# Side-Chain Requirements of a Minibinder on a Bacterial Peroxiredoxin

## The covered surface

The binder covers a largely nonpolar surface on a bacterial peroxiredoxin, where aromatic and aliphatic side chains lie between a tryptophan at one side and acidic residues at the other. Structures and outcomes alike are computed, not measured: each reported effect rests on how favorably a structure prediction model judged the interface.

Target sequence: MTKKMSLVVFSGTADRLQAAATIAAGEAAMGVETHIFLTFWGLTALRTSELGNPRPLPAEYGAQTEALRTLMQEKNVPPWHEVLRQASDIGDVHVHACAMTADLMGIGKEDLDPMVEDVIGVGRFIELADDGQILFI

Starting minibinder: SPDITEEDFFLLFLALIAAKENGELKKIKTPEDLLDAIRKYFGDEIAPRFADFVIKNFDSIMN

Predicted starting complex, target first:
């Protein structure tokens, strides 16, 4: 990998959160500098009060939510937030909360999982993402 | 509901990316500078929708 990777995590659905965590874990394994920017529903999903709550699939796949949960248990697939936490523990992966979204929703850093390093604006995040790719999930 | 829509947030994010790509991100020092950037990239019809939000939230948007 010749450039850093940055993920804007906007969605709070099970599939999107798992995909973001899986990408972050892959980047961590490759030694890629990775920035995760939690916005809106991605931000609320990482509140400590929400981590024990199952995340739904998007409405068009809602009927498959329980089947997916059961399959993940059967295959021992870890929860998305544990995958992300491990990536941030072992890799060059940095998790940021969007300051604008946090203010809007009344969320303080103390409400978020400790893996969240800081609370920063979109402008600051774009500077950190400089010379890398940005994916919006 | 948030003060802005999901679409508005995405447009704001795109404007800031465009400013960065054009070497203009660091020139955004005031709410007026940010509104000017939104107008530059999305036009006079879209930018006014952001005025109150940008003025209220400039620091949390940029820093």
């Amino acid at each position: 990998m010749t450039k850093k990777m940055s993920l804007v995590v906007f969605s709070g659905t099970a599939d999107r959160l798992q995909a973001a965590a899986t990408i972050a874990a892959g980047e961590a394994a490759m030694g890629v500098e990775t920035h995760i920017f939690l916005t809106f529903w991605g931000l609320t999903a990482l509140r400590t009060s929400e981590l024990g709550n199952p995340r739904p699939l998007p409405a068009e796949y809602g009927a498959q939510t329980e089947a997916l949960r059961t399959l993940m248990q059967e295959k021992n697939v870890p929860p998305w937030h544990e995958v992300l936490r491990q990536a941030s523990d072992i890799g060059d992966v940095h998790v940021h909360a969007c300051a604008m979204t946090a203010d809007l929703m009344g969320i303080g850093k103390e409400d978020l999982d400790p893996m969240v390093e800081d609370v920063i604006g979109v402008g600051r995040f774009i500077e950190l993402a400089d010379d890398g790719q940005i994916l919006f999930i | 509901s948030p003060d802005i829509t999901e679409e508005d947030f995405f447009l704001l994010f795109l404007a800031l990316i465009a400013a960065k790509e054009n070497g203009e991100l660091k020139k955004i020092k005031t709410p007026e500078d940010l509104l000017d950037a939104i107008r530059k990239y999305f036009g006079d019809e879209i930018a006014p929708r952001f005025a109150d939000f940008v003025i209220k939230n400039f620091d949390s948007i940029m820093n």

Helix 1 of the starting binder supplied most of the contact. Its F9 reached the target's F10, T39, F40, M100, V122 and F136, and its F13 lay against V8, V122, F125 and I126. At the edges of this nonpolar area, binder E6 hydrogen-bonded to target W41, and binder K20 formed a salt bridge with target D130. The end of helix 3 added F53 and I61 against M100, together with backbone hydrogen bonds from residues 60 to 63. The starting binder was the first parent, and each design below was compared with the parent of its time.

## Position 61 and the M100 surface

The first design combined the mutations K26N and I61Q. With both in place, binding was predicted to weaken greatly. In the parent, binder K26, in the loop after helix 1, made only slight contact with target E127. Binder I61, on helix 3, rested against M100, while its backbone hydrogen-bonded with V122 and G123. The model could not place the new design with confidence, so the surroundings of N26 and Q61 are unknown. Glutamine's polarity may suit the M100 surface less well than isoleucine did, although the two mutations were not separated. The parent was unchanged.

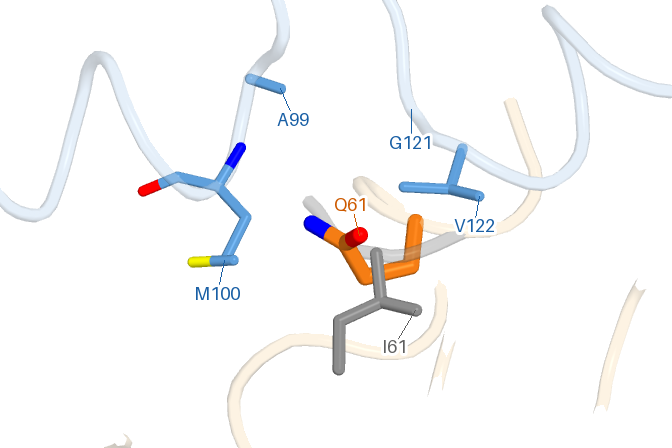
Close-up of the binder mutation I61Q, with the old side chain in gray, the new one in orange, and target residues A99, M100, G121 and V122 in blue. Here and below, any dashes link polar atoms that lie close in one sampled model; the description keeps to bonds found in a majority of the models.

The next design carried F9L, S60D and I61L. Once these were in the sequence, affinity was expected to be far lower. Binder F9 had been the broadest contact of helix 1, spanning target residues from F10 and F40 to V122 and F136. Binder S60 had touched A99 and paired through its backbone with M100, next to I61. No reliable placement was obtained for the three replacements. Leucine is smaller than phenylalanine and has no aromatic ring, so it may have filled the space at position 9 poorly; the shares of D60 and L61 cannot be told apart from it. None of the three was kept.

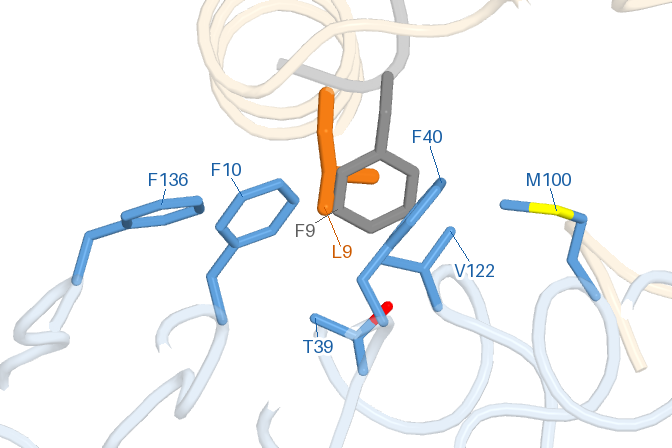
Close-up of the binder mutation F9L beside target residues F10, T39, F40, M100, V122 and F136.

A further design introduced E6M, L25I and I61N. Once this variant was adopted, the binder was predicted to hold the target much more loosely. Binder E6, near the start of helix 1, had contacted target F10 and hydrogen-bonded to W41. Binder L25 had sat against I126, and I61 against M100. The new arrangement could not be modelled confidently. Methionine lacks glutamate's carboxylate, so loss of the W41 hydrogen bond may have contributed, but the mutations at 25 and 61 were present too. The starting binder remained the parent.

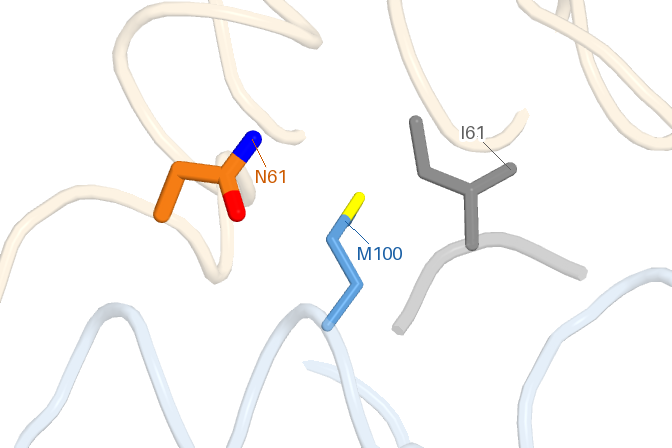
Close-up of the binder mutation I61N, laid onto the earlier design's pose, beside target residue M100.

## Helix 1 against V8, V122 and F136

L12R, F13L and M62Q were then made together. Their predicted consequence for complex formation was a large loss. Binder L12 had lightly contacted M100, and F13 had covered V8, V122, F125 and I126. Binder M62, on helix 3, had contributed a backbone hydrogen bond with R124. With no trustworthy pose for the new design, the fate of these contacts is unknown. A positive charge at position 12, close to nonpolar M100, is a plausible cause, but the design does not show which mutation was responsible. All three were dropped.

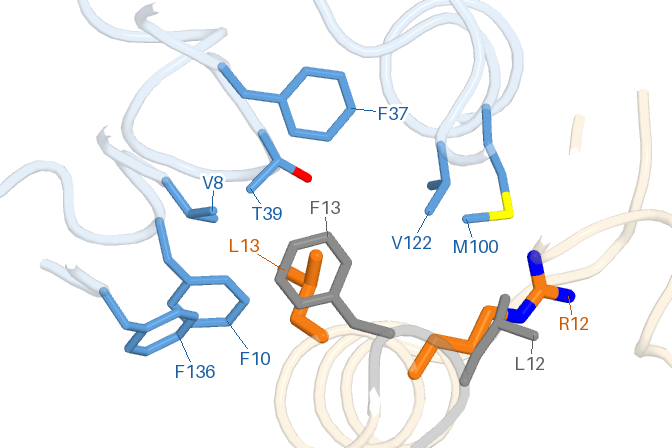
Close-up of the binder mutations F13L and L12R beside target residues V8, F10, F37, T39, M100, V122 and F136.

F13L returned in the next design, this time paired with S60L. Once the two were introduced, the interaction between binder and target was predicted to strengthen plainly. L13 now rested on F136, giving up the earlier contacts of F13. L60 met D103 instead of A99, and the backbone hydrogen bond with M100 was no longer seen. Elsewhere, binder E6 gained F40 and L12 gained M100, while F9 lost F10 and F136. The added nonpolar surface of leucine at position 60 may have helped, but the credit belongs to the pair. Both mutations were carried forward into the new parent.

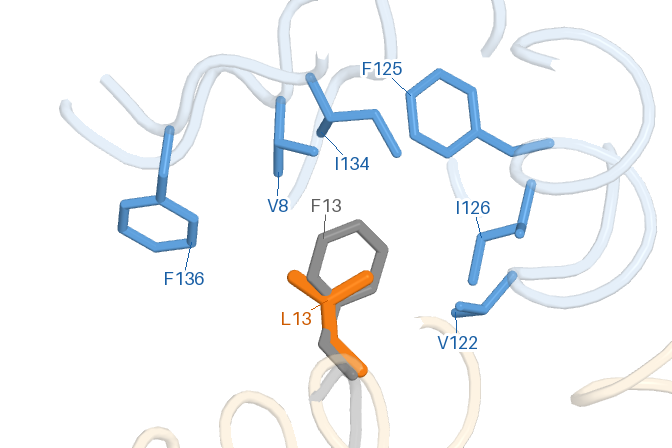
Close-up of the binder mutation F13L beside target residues V8, V122, F125, I126, I134 and F136.

On that parent, F10L, F42M and I61V were combined. With these mutations, binding was predicted to improve plainly. L10 kept the contact that binder F10 had made with target F136. V61 retained the backbone hydrogen bonds with V122 and G123, which do not depend directly on the side chain. Position 42, on helix 2, had no steady target contact before or after. Binder F9 regained target F10, but the contacts otherwise changed little and do not explain the gain. All three mutations entered the parent.

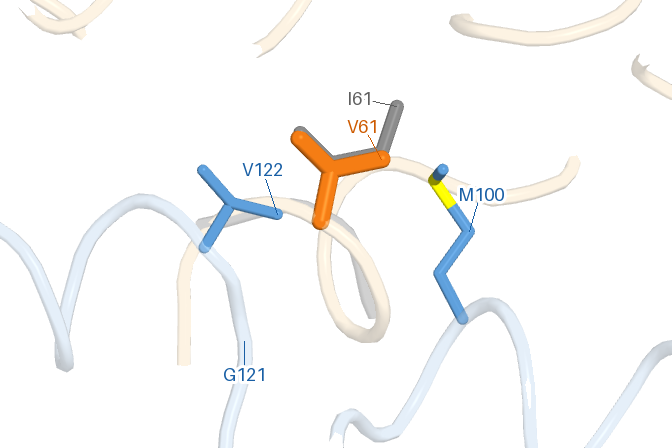
Close-up of the binder mutation I61V beside target residues M100, G121 and V122.

## From W41 to the D130 edge

The next design replaced two neighbors on helix 1, through E6F and F9M. Once both were in the sequence, affinity was predicted to be far lower. F6 still touched F40 and W41, but it lost target F10 and the hydrogen bond to W41. M9 kept only F40 and M100, whereas F9 had also reached F10, T39, T101 and V122. Binder L16 lost V122 as well. Without phenylalanine's ring, methionine may have covered this area less completely, though the change at position 6 cannot be excluded as the cause. Both mutations were rejected.

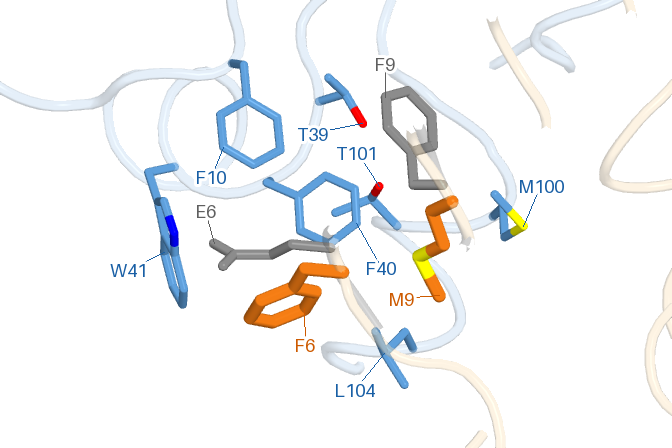
Close-up of the binder mutations F9M and E6F beside target residues F10, T39, F40, W41, M100, T101 and L104.

L13V was then tested with L60I. Once this variant was adopted, the binder was predicted to bind the target more loosely, a plain loss. V13 touched V122 in place of V8 and F136, the residues that L13 had met. I60 kept A99 and D103 and added M100. Valine branches next to the backbone and is shorter than leucine, which may explain the exchange at position 13. The extra M100 contact at position 60 evidently did not compensate. The parent kept leucine at both sites.

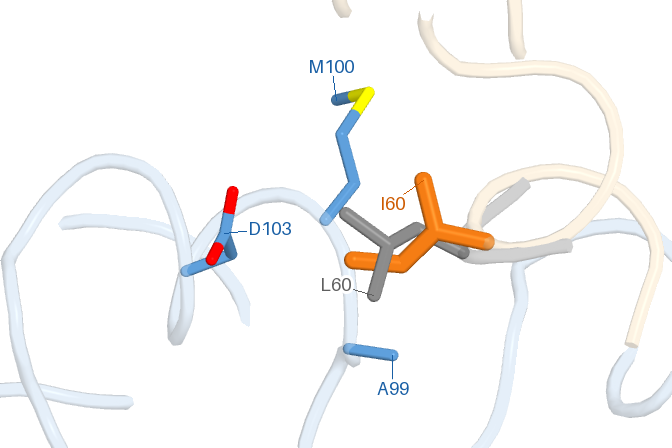
Close-up of the binder mutation L60I beside target residues A99, M100 and D103.

A design with E6W, K20L and N63W followed. The predicted consequence for complex formation was a large loss. The parent's E6 contacted F10 and F40 and hydrogen-bonded to W41. Its K20, farther along helix 1, lay beside I126 and D130, and its terminal N63 made light contact with I120, G121 and R124. The replacements could not be positioned reliably. Leucine at position 20 cannot offer D130 a positive charge, which may be part of the reason, but the two tryptophans confound the result. None of the mutations was kept.

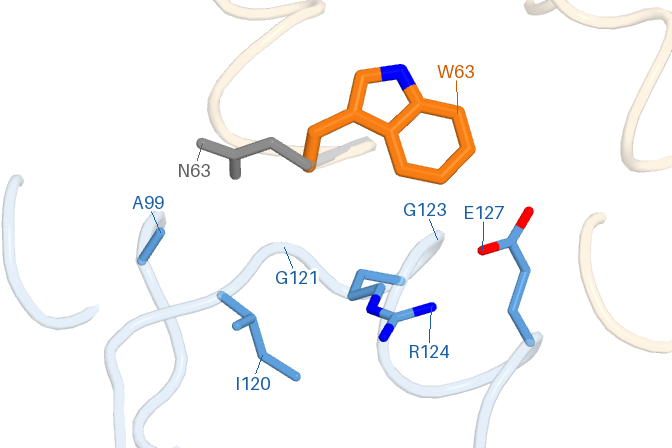
Close-up of the binder mutation N63W beside target residues A99, I120, G121, G123, R124 and E127.

L13E, I17L and N57Q were introduced together next. Once they were present, the interaction between binder and target was predicted to weaken greatly. Binder L13 had faced V8 and F136, and I17, one turn along the helix, had rested on I126 and I134. Binder N57, on helix 3, had only brushed D103. The model gave no dependable view of the altered interface. Glutamate would place a negative charge where L13 had met nonpolar side chains, a likely handicap, while the effects of L17 and Q57 remain unresolved. The parent stood.

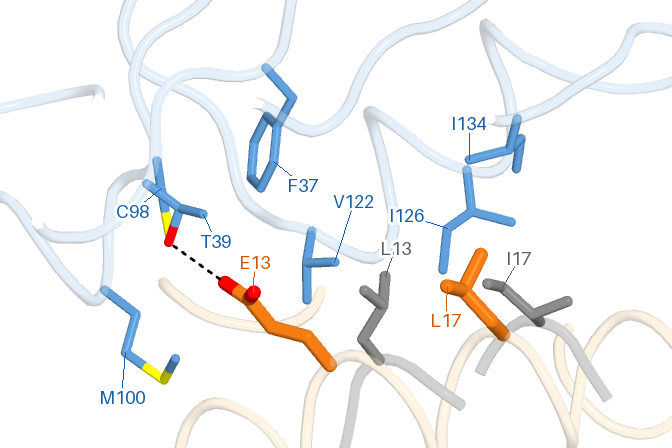
Close-up of the binder mutations L13E and I17L beside target residues F37, T39, C98, M100, V122, I126 and I134.

The following design joined F9L, K20V and M62W. With these mutations, binding was predicted to weaken greatly. F9 had again been the broad contact near F10, F40, M100 and V122. K20 had lain beside I126 and D130, and M62 had touched G123 while its backbone hydrogen-bonded with R124. Where the new side chains would settle could not be predicted confidently. Valine is uncharged and cannot pair with D130, which may have contributed. F9L had also been part of an earlier losing combination, but neither design isolated it. The parent was retained.

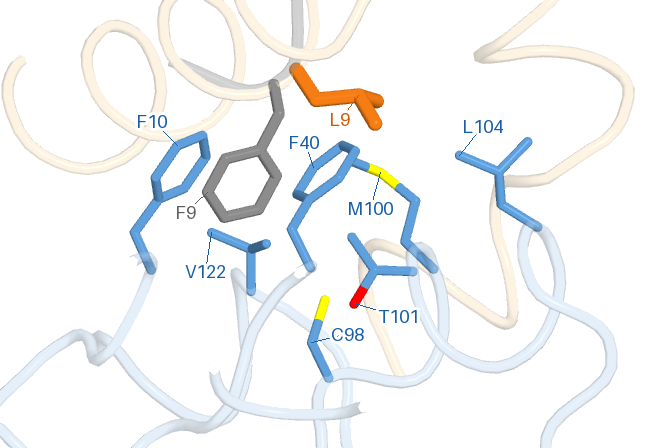
Close-up of the binder mutation F9L, laid onto the earlier design's pose, beside target residues F10, F40, C98, M100, T101, L104 and V122.

## Helices 1 and 3 around M100

L13I was next paired with L60I. Once both were in the sequence, affinity was expected to be far lower. I13 moved from V8 and F136 to V122, as V13 had done, and I60 again touched A99, M100 and D103. Binder L12 lost M100. This design differed from the L13V and L60I pair only at position 13, so beside I60, isoleucine was predicted to be worse than valine there. Isoleucine is as nonpolar as leucine but branches next to the backbone, so side-chain shape may matter here. Neither mutation was carried forward.

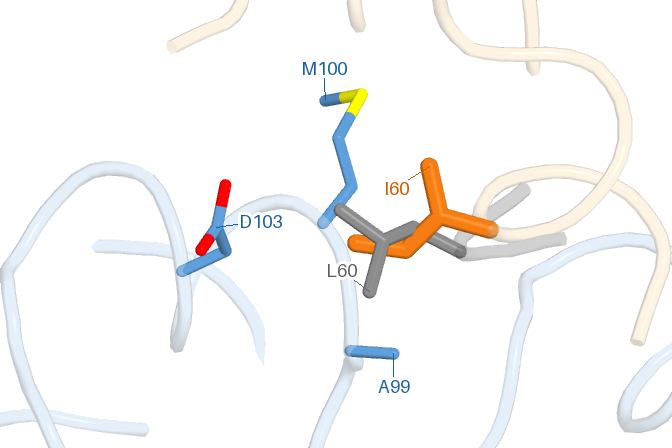
Close-up of the binder mutation L60I, from the design that also carried L13I, beside target residues A99, M100 and D103.

L12M and V61R formed the next design. Once this variant was adopted, the binder was predicted to hold the target much more loosely. Binder L12 had rested on M100, and V61 had hydrogen-bonded through its backbone with V122 and G123. No confident arrangement emerged for M12 or R61. Arginine is long and charged, which may suit this mostly nonpolar neighborhood poorly, but the contribution of L12M is unknown. The parent kept L12 and V61.

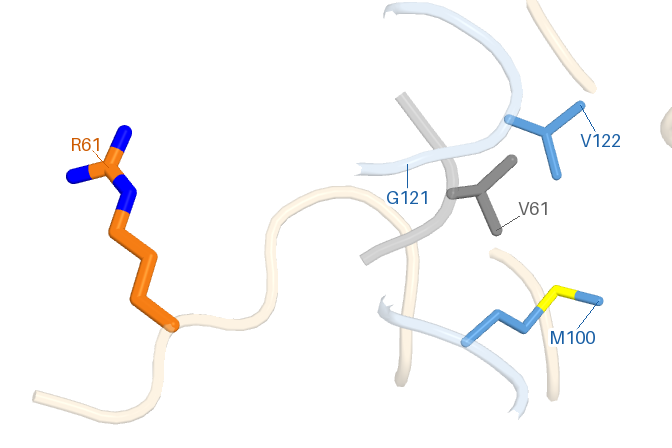
Close-up of the binder mutation V61R, laid onto the earlier design's pose, beside target residues M100, G121 and V122.

L10I and L12Y were then combined. The predicted consequence for complex formation was no real difference. I10 kept target F136 and added target F10, while Y12 exchanged M100 for V122. Binder I4 gained L104, and both N57 and L60 gained M100, but F9 gave up M100 and T101. These gains and losses may have offset one another. Without a predicted advantage, the mutations were not carried forward, and the parent kept leucine at positions 10 and 12.

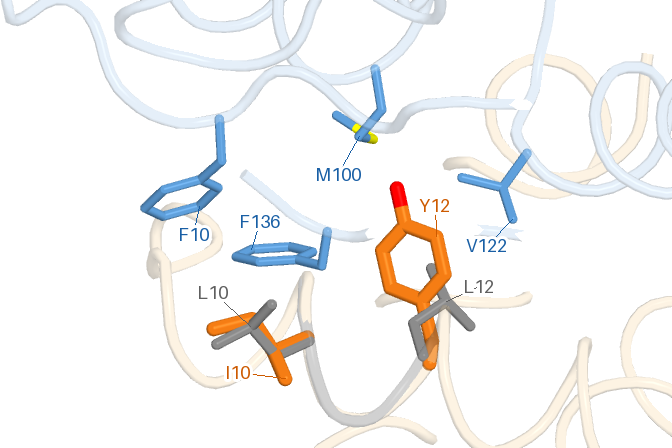
Close-up of the binder mutations L10I and L12Y beside target residues F10, M100, V122 and F136.

The next design paired L10M with F53Y. Once these were introduced, the interaction between binder and target was predicted to strengthen plainly. M10 stayed against F136, and Y53, on helix 3, stayed against M100. The only listed change elsewhere was the loss of contact between binder F9 and target F10, so the contacts do not account for the improvement. Tyrosine does preserve the aromatic ring of phenylalanine, which may be why the M100 contact survived. Both mutations joined the parent.

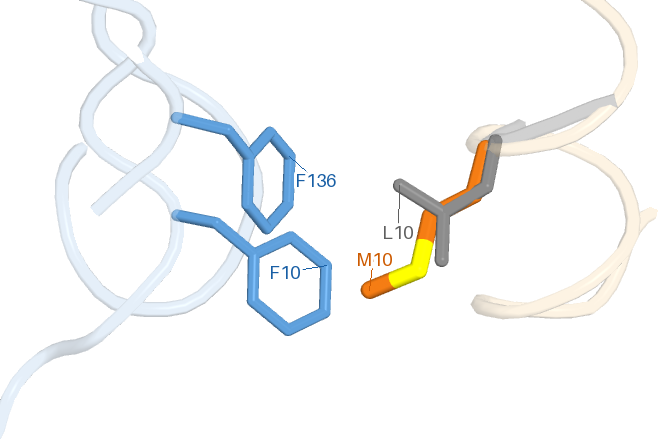
Close-up of the binder mutation L10M beside target residues F10 and F136.

## The D130 and W41 edges

K20M, Y53V and N63Y were tested on the updated parent. With these mutations, binding was predicted to weaken greatly. M20 still lay along I126 and D130, but the salt bridge that K20 had made with D130 was gone. V53 retained only a faint contact with M100, while Y63 gained a backbone hydrogen bond with G121. Loss of the positive charge opposite D130 is one plausible reason, although the reduced contact at position 53 occurred in the same design. The parent kept K20, Y53 and N63.

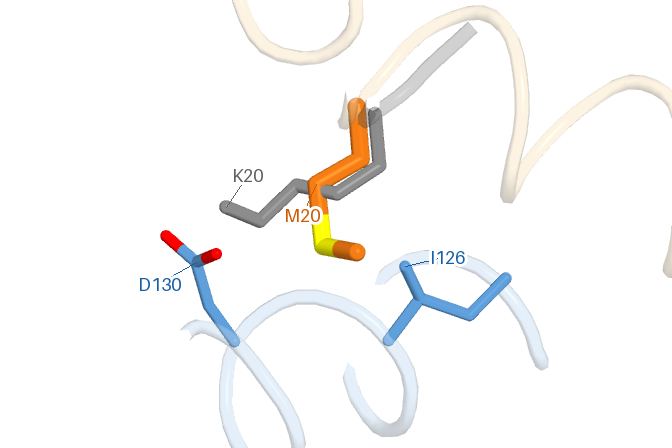
Close-up of the binder mutation K20M beside target residues I126 and D130.

E6D and Y53N came next. Once both were in the sequence, affinity was predicted to be far lower. D6 kept F10 and F40 but lost both its contact and its hydrogen bond with W41. N53 met M100 only weakly. Binder F9 also lost M100, and M62 lost G123, while N63 gained a backbone hydrogen bond with G121. Aspartate has glutamate's charge on a shorter side chain, so it may not have reached W41. Y53N could also have caused much of the loss. Neither mutation was retained.

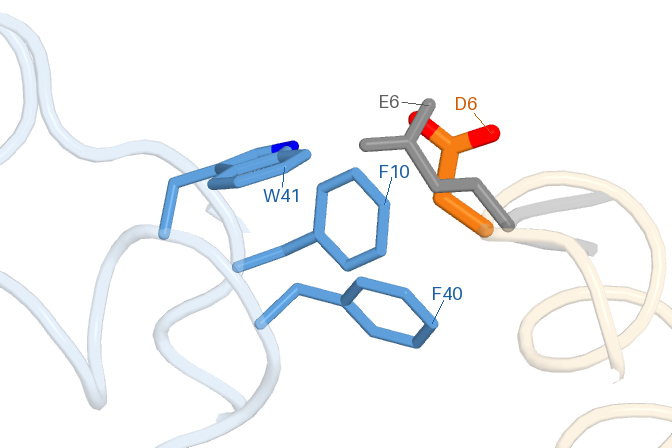
Close-up of the binder mutation E6D beside target residues F10, F40 and W41.

The last design carried E6R, F9R and K20G. Once this variant was adopted, the binder was predicted to hold the target much more loosely. The parent's E6 hydrogen-bonded to W41, its F9 spanned T39, F40, C98, M100, T101 and V122, and its K20 formed the salt bridge with D130. The model offered no confident placement for the replacements. A charged arginine in the largely nonpolar surroundings of F9 is a likely problem, but all three sites changed at once. The parent was left as it was.

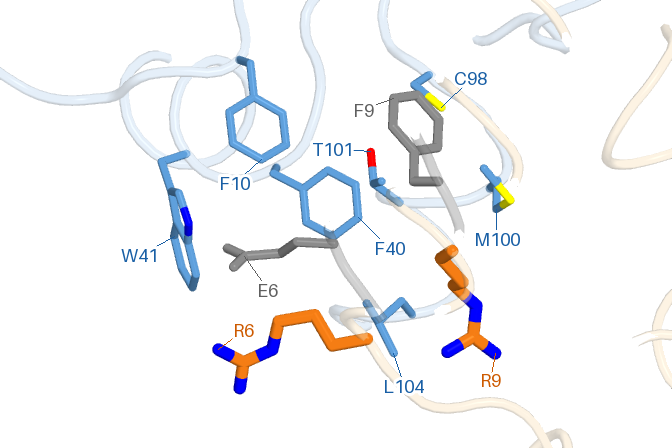
Close-up of the binder mutations F9R and E6R beside target residues F10, F40, W41, C98, M100, T101 and L104.

## The resulting interface

The best design overall was therefore the one completed by L10M and F53Y. Relative to the starting binder, it carries F10M, F13L, F42M, F53Y, S60L and I61V, and it was predicted to bind far more tightly.

Final minibinder: SPDITEEDFMLLLLALIAAKENGELKKIKTPEDLLDAIRKYMGDEIAPRFADYVIKNFDLVMN

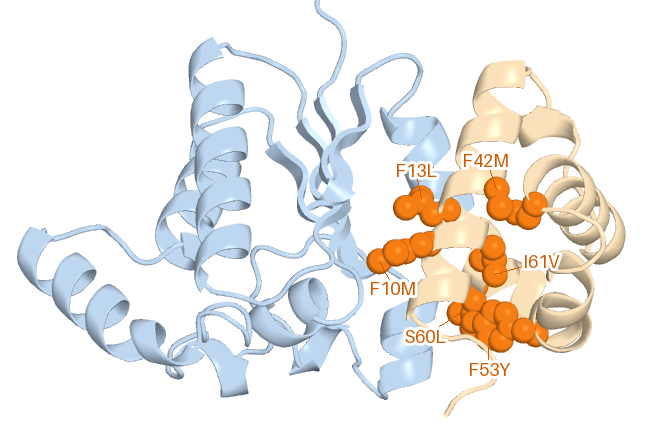
The whole final complex, with the target in pale blue, the binder in pale orange, and the side chains that differ from the start shown as orange spheres.

## What this surface wants from a binder

The predictions favor a nonpolar helix 1 with a suitable polar or charged residue at each edge. Position 9 carries the broadest contact and appears to want phenylalanine: leucine, methionine and arginine occurred only in losing combinations. At position 13, leucine against V8 and F136 is favored over valine, isoleucine and glutamate, although partner mutations blur the comparison. Position 10 is more tolerant, with several nonpolar side chains able to contact F136.

At the edges, the modelled contacts favor glutamate at position 6, beside W41, and lysine at position 20, opposite D130. Every replacement tried at either site fell in a losing design, but always alongside other mutations.

On helix 3, an aromatic side chain at position 53 suits M100, leucine is favored at position 60, and a small nonpolar residue such as valine fits position 61. Polar or charged replacements at position 61 are best avoided, as is arginine at position 12. These are leanings rather than rules, because no mutation was tested alone, and the benefit of F42M, away from the interface, remains unexplained.